Mutational analysis of a minibinder against an AcrR family regulator

The site considered here, on an AcrR family transcriptional regulator from Actinomycetes, is chemically mixed. Its helices and loops place methionine, leucine, proline and phenylalanine beside glutamine, histidine and charged residues, so a binder has to cover nonpolar surface without stranding the polar groups nearby. All structures and outcomes below are computational predictions, and none has been checked by experiment.

Target sequence: MSPRRYDSQVRDAAARETRHRVLEAARASFLAEGYSRTTVKAIAAAAGVSEQTVYSRIGGKAAILKAVYDTALAGDDAPIPQAERPATTRLQHAGDARTLLAEYAELATDINARLRPLLELVHGARAVEPDLDELARTGARERRFGTTMMAKHFVGAGFARPGLDEQSVLDLVWVLNSPEVYLLQVRENGLTDEQYRNWLTQTLLDSLTDRRGTGSAG

Starting binder sequence: MIEELADKLREILDIDDEDEAKARFKELIDEILELLDNAEDKEKFVSSLKSLFRDVMSDNGVLTPKSDNFYSEFHFSVASFFRKKRR

Predicted complex (target, then binder):
């Protein structure tokens, strides 16, 4: 690769540092002041950068909100694909339905738990804040795409009980892993994240496998 | 070639219409699997393509949920391909 590619790696590291500071400042402000009261000017000041730097590196307030959400979903802003992270690797190597569904429930719970403060913000005000409604809609679409991959793997590995196809698995899992169901369980029913994880594991097992946890015993 | 597949991924990532992007990505996956079936060194083909896709998907060192989902579909499709060939 050309010298410009090598120099690009150095610039990418500096851009990640600036992005990190902006996203930390933005997250703190969104959670402390709410979405409507947070301004790009205030974010930039808290991050120690100009407004122009924020706009050029990330975008406006809605783009900043999306980036904060994405960072929380991933657990960091490192450029490591989820498919290559240990949690996903354990899913791919699961030898049976019970193991796969337990690992999946752990992953889904970890994601929802990391997102929880933002989920409460978004779902609490999406009816009156168009940018929050758009984030919720975008997040739901992205979650459905990711859930499709789990459903394909689960069915393709032969773990589903007879009569279930990919669409049926997808539709069920997408509902159960949703922020709405998570918040019902942890806020309204008072479950801890551990209790939600156990409930999700058992519910997926009961719905997607036979009583012995075998998917292909038909 | 692998570079041509990475260029197609770049084009797909620039598509604003999510349904169009998904359809184009499904086509790319089908093409990848066909090339993989014909490759002499399948592990080297996959390793090289993963490296290039990671580079394409890292916008200023950031991997978004959109690109992460596409990478996951690629990754699992390859795994499914190898699982079927073993049977």
């Amino acid at each position: 690769m050309s010298p410009r590619r090598y120099d690009s790696q150095v610039r990418d590291a500096a851009a990640r540092e600036t992005r990190h500071r902006v996203l930390e400042a933005a997250r703190a402000s969104f959670l402390a002041e709410g979405y409507s009261r947070t301004t790009v000017k205030a974010i930039a000041a808290a991050a120690g950068v100009s407004e122009q730097t924020v706009y050029s590196r990330i975008g406006g307030k809605a783009a900043i909100l999306k980036a904060v959400y994405d960072t929380a979903l991933a657990g960091d802003d490192a450029p490591i694909p989820q498919a290559e992270r240990p949690a996903t690797t354990r899913l791919q190597h699961a030898g049976d339905a019970r193991t796969l569904l337990a690992e999946y429930a752990e992953l889904a719970t970890d994601i929802n738990a990391r997102l929880r403060p933002l989920l409460e913000l978004v779902h609490g005000a999406r009816a009156v804040e168009p940018d929050l409604d758009e984030l919720a809609r975008t997040g739901a679409r992205e979650r459905r795409f990711g859930t499709t991959m789990m459903a394909k793997h689960f069915v393709g590995a032969g773990f589903a009980r007879p009569g279930l196809d990919e669409q049926s698995v997808l539709d069920l899992v997408w509902v159960l892993n949703s922020p709405e169901v998570y918040l019902l369980q942890v806020r309204e029913n008072g479950l801890t994240d551990e209790q939600y994880r156990n409930w999700l594991t058992q519910t997926l097992l009961d719905s997607l496998t036979d009583r012995r946890g075998t998917g292909s015993a038909g | 070639m692998i570079e041509e597949l990475a260029d197609k991924l770049r084009e797909i990532l620039d598509i604003d219409d999510e349904d169009e992007a998904k359809a184009r990505f499904k086509e790319l996956i089908d093409e990848i699997l066909e090339l993989l079936d014909n490759a002499e060194d399948k592990e080297k083909f996959v390793s090289s393509l993963k490296s290039l896709f990671r580079d394409v998907m890292s916008d200023n060192g950031v991997l978004t949920p959109k690109s992460d989902n596409f990478y996951s579909e690629f990754h699992f499709s390859v795994a499914s391909f190898f699982r079927k060939k073993r049977r």

The starting design, a helical minibinder of 87 residues, cannot be placed on the target with confidence. Each variant is made from the running best and compared with it. Mutations always refer to the binder.

Variant 1. Arg54→Ser + Tyr71→Phe is predicted to be deleterious. The mutations remove a positive charge from helix 3 and a hydroxyl from helix 4. Neither design has a reliable binding mode, so contacts cannot explain the difference, and the starting design remains the running best.

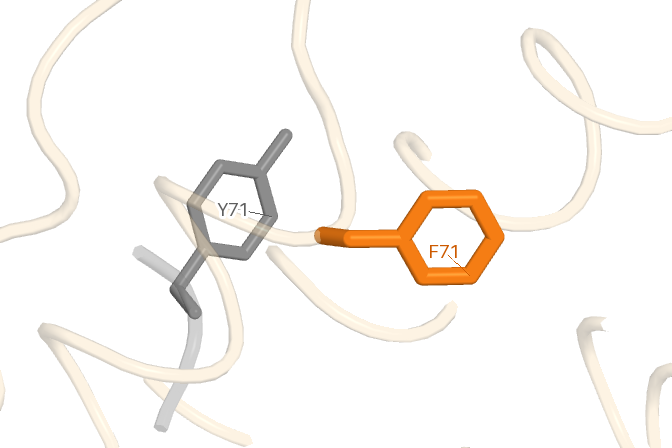
Tyr71→Phe with the old binder laid onto the new pose, the old side chain in gray and the new in orange; target residues, blue in the close-ups, are too distant to be drawn here. Throughout, dashed lines are the polar contacts of just the one model drawn; some don't hold up in repeat predictions, and the text doesn't count them.

Variant 2. With Pro65→Thr, the modelled interaction gets stronger. A defined pose emerges, in which Thr65 of helix 4 hydrogen-bonds to target Asp70 and rests against target Glu142. Proline has no hydrogen-bond donor, whereas threonine offers a hydroxyl and a backbone NH, which plausibly suits this acidic patch. The variant becomes the running best.

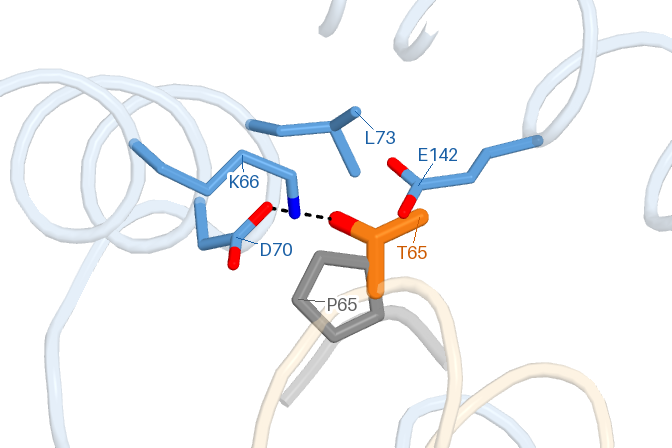
Pro65→Thr, with target Lys66, Asp70, Leu73 and Glu142.

Variant 3. Ala23→Ser + Asn69→Gln + Arg83→Tyr underperforms in silico by a wide margin. Of the original residues, only Asn69 in helix 4 has steady contacts, a hydrogen bond to the backbone of target Glu142 and packing against target Phe145. The variant has no dependable pose. A longer amide may fit poorly at 69, but the effects of the three mutations cannot be separated, and the set is discarded.

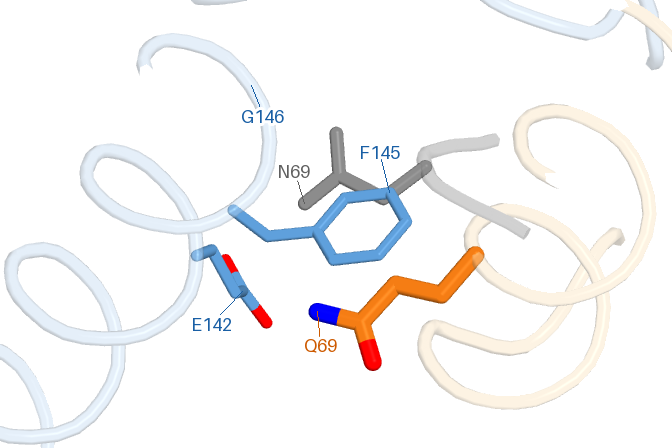
Asn69→Gln, with target Glu142, Phe145 and Gly146.

Variant 4. The modelled interaction gets weaker with Ser58→Thr. Ser58, in helix 3, only grazes target Pro79, yet the pose becomes uncertain once it is replaced. So marginal a contact does not explain the loss, although β-branched threonine is generally less comfortable in a helix. Serine is retained.

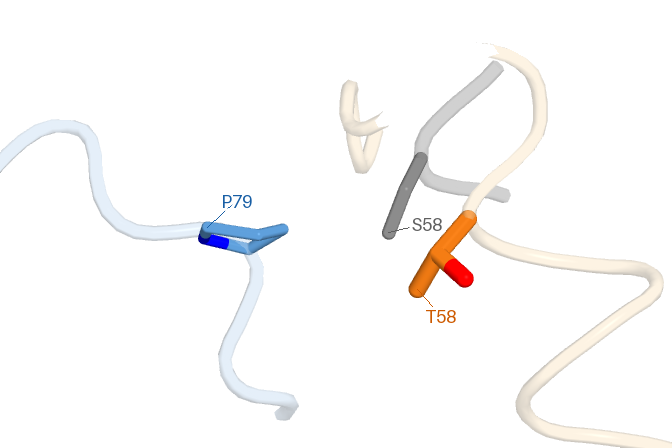
Ser58→Thr, with target Pro79.

Variant 5. Lys22→Met + Thr65→Asn + Asp68→Gln is predicted to be strongly deleterious. All three original residues touch the target: Lys22 in helix 2 lies against Phe145, Thr65 bonds to Asp70, and Asp68 in helix 4 packs against Pro81 and Gln82 while bonding to the Gln82 backbone. The variant can no longer be placed reliably. Disturbing these short polar side chains is a possible cause, though no single mutation can be blamed, and none is kept.

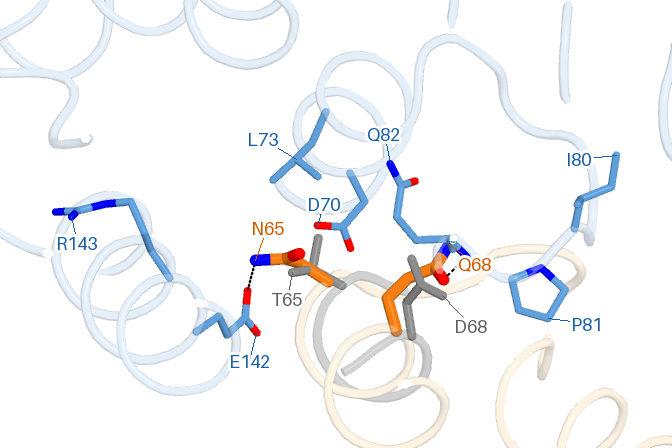
Thr65→Asn + Asp68→Gln, with target residues including Asp70, Pro81, Gln82 and Glu142.

Variant 6. Asn69→Leu leaves the modelled interaction essentially unchanged. Leucine gives up the hydrogen bond to the backbone of target Glu142 but packs against both that residue and Phe145, while binder Ser72 gains contact with target Met149. The added packing may offset the lost bond, which is evidently dispensable. Asn69 stays.

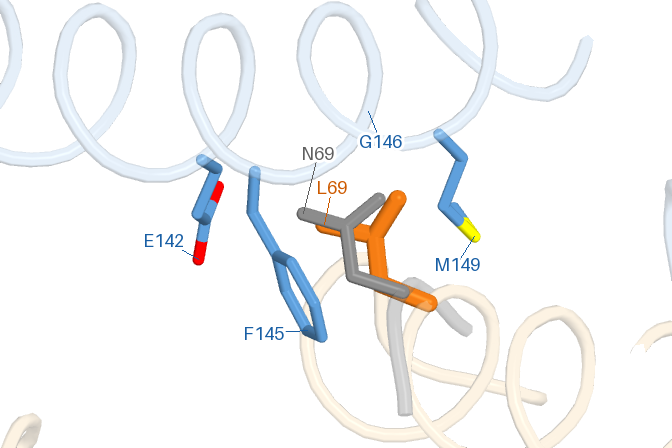
Asn69→Leu, with target Glu142, Phe145, Gly146 and Met149.

Variant 7. For Ser72→Val + Phe76→Leu, both in helix 4, the modelled interaction gets much weaker. In the running best, Ser72 just brushes target Ala83, and Phe76 sits against target Thr88, Gln92 and Met149. The variant has no well-defined pose. Leucine may underfill the space occupied by the ring, or valine may strain the helix, and the pair is rejected without distinguishing these possibilities.

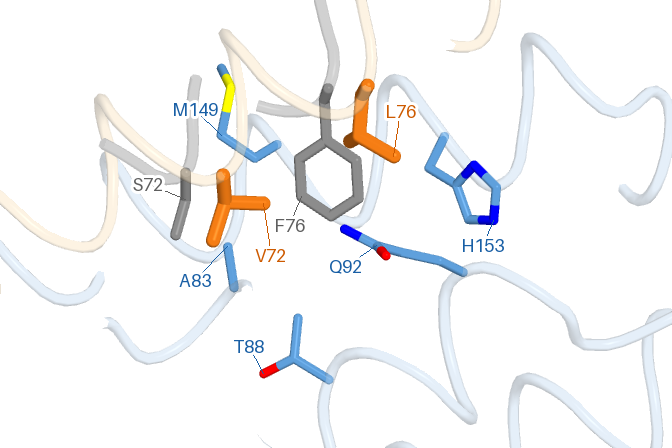
Ser72→Val + Phe76→Leu, with target Ala83, Thr88, Gln92, Met149 and His153.

Variant 8. Lys22→Gln is predicted to be neutral. Glutamine lies against target Phe145 as lysine does, suggesting that this contact needs no positive charge. A close approach between the like charges of binder Glu18 and target Glu142 disappears, with no evident benefit. The running best is unchanged.

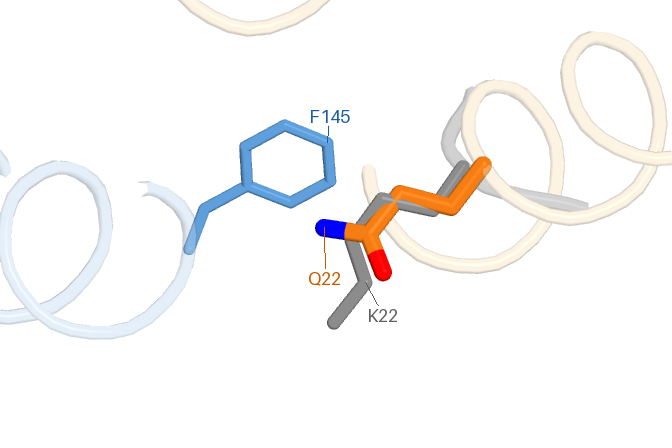
Lys22→Gln, with target Phe145.

Variant 9. Ile32→Val + Phe76→Trp + Arg83→Tyr outperforms the running best in silico. The pose shifts, and Trp76 leaves target Thr88, keeps Gln92 and Met149, and reaches Leu91, Met150 and His153. Tyr83, further along helix 4, covers target Gly95, Ala157 and Phe159, where arginine makes no lasting contact. Binder Ser80 gains a hydrogen bond to target His153, while binder Glu18 loses both its salt bridge to target Arg141 and its proximity to Glu142. Position 32, in helix 2, stays out of the interface. The broad aromatic side chains probably suit this largely nonpolar surface, but neither is tested alone, and Tyr83 also appears in the unfavorable variant 3. All three mutations are carried forward.

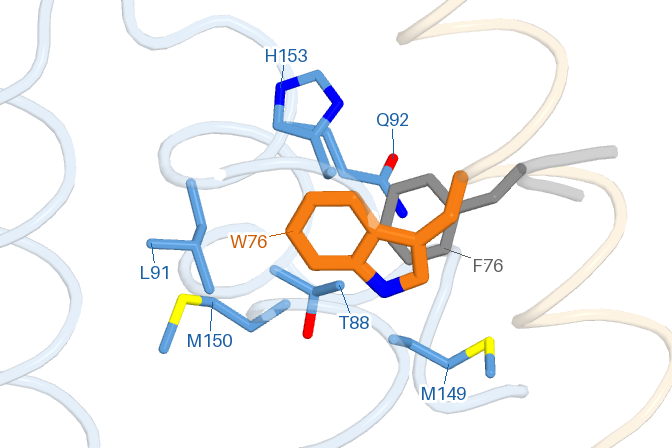
Phe76→Trp, with target Thr88, Leu91, Gln92, Met149, Met150 and His153.

Variant 10. Lys84→Arg makes no appreciable difference in silico. Lysine, in helix 4, packs against target Gly156, whereas arginine only skims it, and binder Arg87 gains a hydrogen bond to the backbone of target Ala157. These changes appear to balance, and lysine is kept.

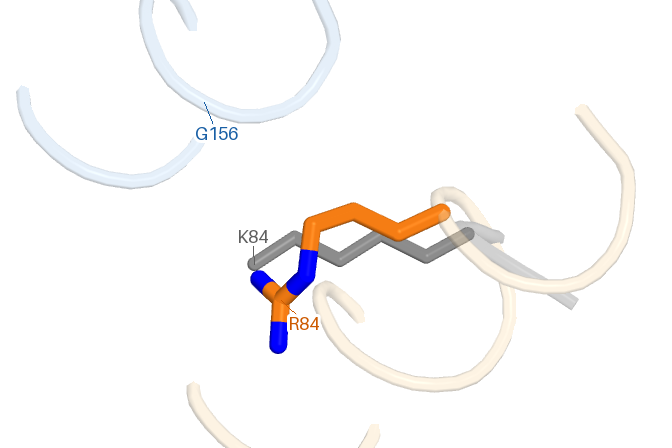
Lys84→Arg, with target Gly156.

Variant 11. Arg54→Glu is predicted to be highly deleterious. Arg54 extends from helix 3 to pack against target Pro81 and form a salt bridge with target Glu84, and without it the binder has no reliable placement. Glutamate probably turns that attraction into repulsion. Variant 1 also lacks this arginine and underperforms, though with a second mutation present. Arg54 is retained.

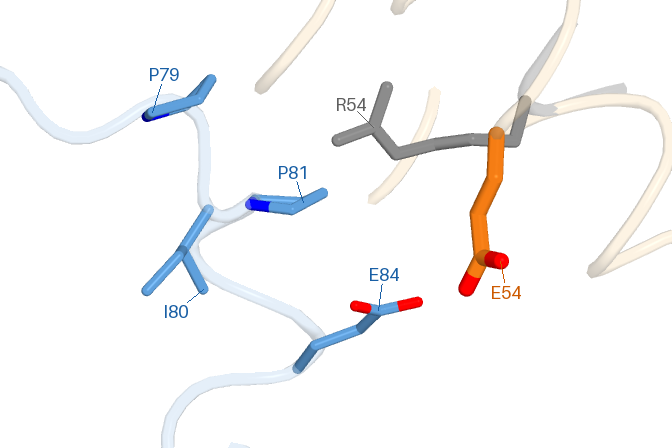
Arg54→Glu, with target Pro79, Ile80, Pro81 and Glu84.

Variant 12. With Tyr71→His, the modelled interaction holds roughly steady. Tyrosine packs against target Pro81, Ala83 and Glu84 and hydrogen-bonds to Glu84; the smaller histidine keeps only Pro81. Binder His75 takes over the packing and bond to Glu84, and Thr65 bonds to target Glu142, although Arg54 loses contact with Pro81. Compensation by His75 may explain the tolerance. The mutation is not adopted.

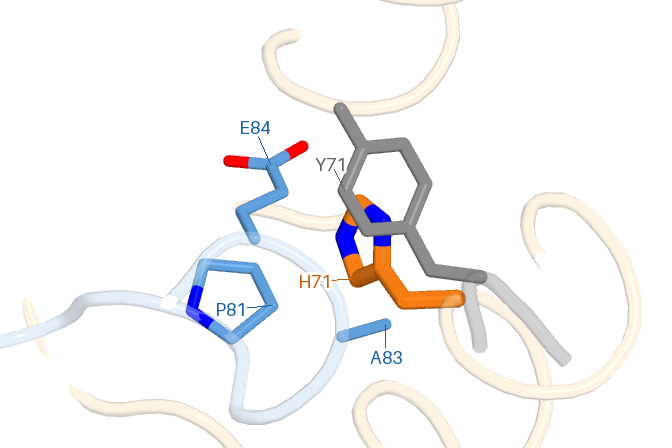
Tyr71→His, with target Pro81, Ala83 and Glu84.

Variant 13. Ala79→Glu underperforms in silico. Alanine in helix 4 fits against target Gln92, but glutamate finds no steady partner and the pose shifts. Binder Ser80 loses its bond to target His153, and Tyr83 lifts off target Gly95 and Phe159. New contacts from binder Thr65 to Asp70 and binder Glu73 to Phe145 apparently do not compensate. The position seems too confined for a long, charged side chain, and alanine stays.

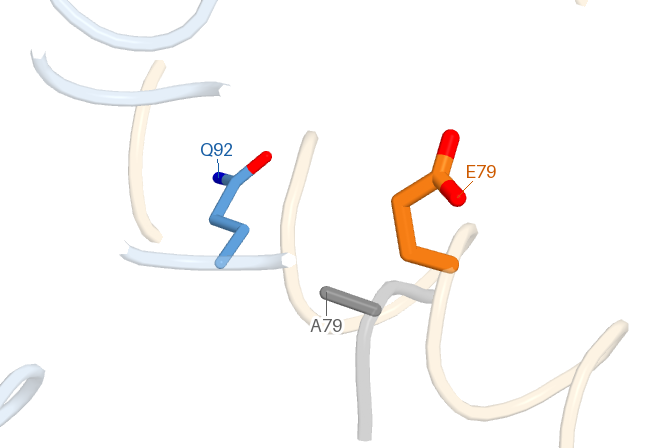
Ala79→Glu, with target Gln92.

Variant 14. Ser80→Thr is predicted to be beneficial. Threonine preserves the hydrogen bond from helix 4 to target His153 and adds packing against target Gly156. Glycine leaves the target's helical backbone exposed, which likely makes room for the extra methyl group. This variant becomes the running best.

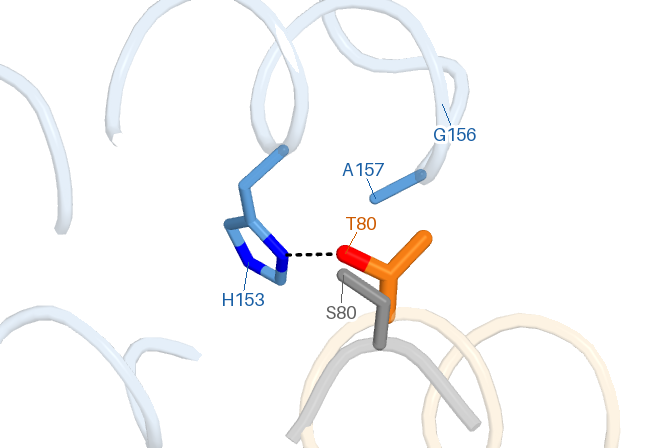
Ser80→Thr, with target His153, Gly156 and Ala157.

Variant 15. Ser72→Leu + Phe82→Leu makes the modelled interaction stronger. Serine sits only loosely near target Gln82, Ala83 and Gln92, whereas Leu72 packs against Gln82 and Ala83. Binder Asp68 and Asn69 also gain hydrogen bonds to target Gln82. Binder position 82, also in helix 4, has no steady target contact before or after. Better filling at 72 is the likelier explanation, although the mutations are not separated, and it suggests that nonpolar character at 72 is not itself the problem in variant 7. Both mutations are kept.

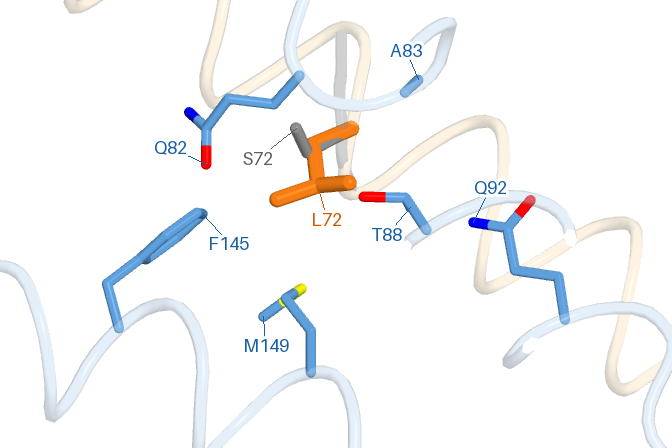
Ser72→Leu, with target Gln82, Ala83, Thr88, Gln92, Phe145 and Met149.

The best design overall is variant 15, which carries Ile32→Val + Pro65→Thr + Ser72→Leu + Phe76→Trp + Ser80→Thr + Phe82→Leu + Arg83→Tyr. It far outperforms the starting design in silico, and its interface is predicted with confidence.

Final binder sequence: MIEELADKLREILDIDDEDEAKARFKELIDEVLELLDNAEDKEKFVSSLKSLFRDVMSDNGVLTTKSDNFYLEFHWSVATFLYKKRR

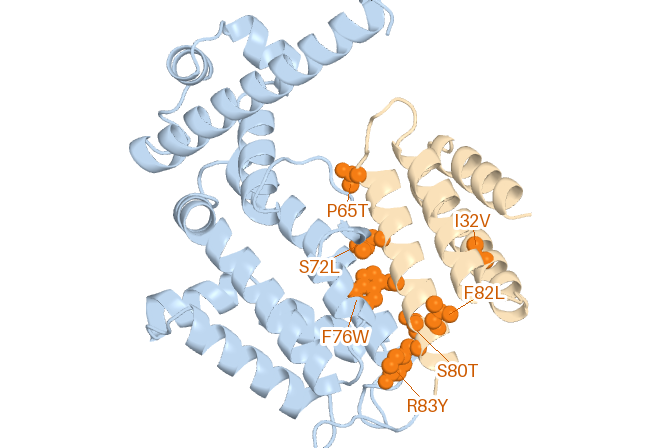
The final complex, with the target in pale blue, the binder in pale orange and side chains that differ from the start as orange spheres.

The predictions favor an interface carried mainly by binder helix 4. They favor a large aromatic at 76 against target Leu91, Gln92, Met149, Met150 and His153, and a tyrosine at 83 that covers target Ala157 and Phe159 and bonds to the Gly95 backbone. Between these, small side chains fit: alanine at 79 against target Gln92, and threonine at 80 to bond with His153 and pack against Gly156.

Around target Pro81 to Glu84, the models favor arginine at 54 for the salt bridge, leucine at 72 for packing, and Asp68 and Asn69 as hydrogen-bond partners for Gln82, with binder Met57, Leu63 and Tyr71 gathered around Pro81. Threonine is preferred to proline at 65, although it is not among the final contacts. Positions 22, 69, 71 and 84 tolerate the single substitutions tested. The predictions disfavor a negative charge at 54, glutamate at 79 and threonine at 58, and, less certainly, a smaller side chain at 76 or valine at 72.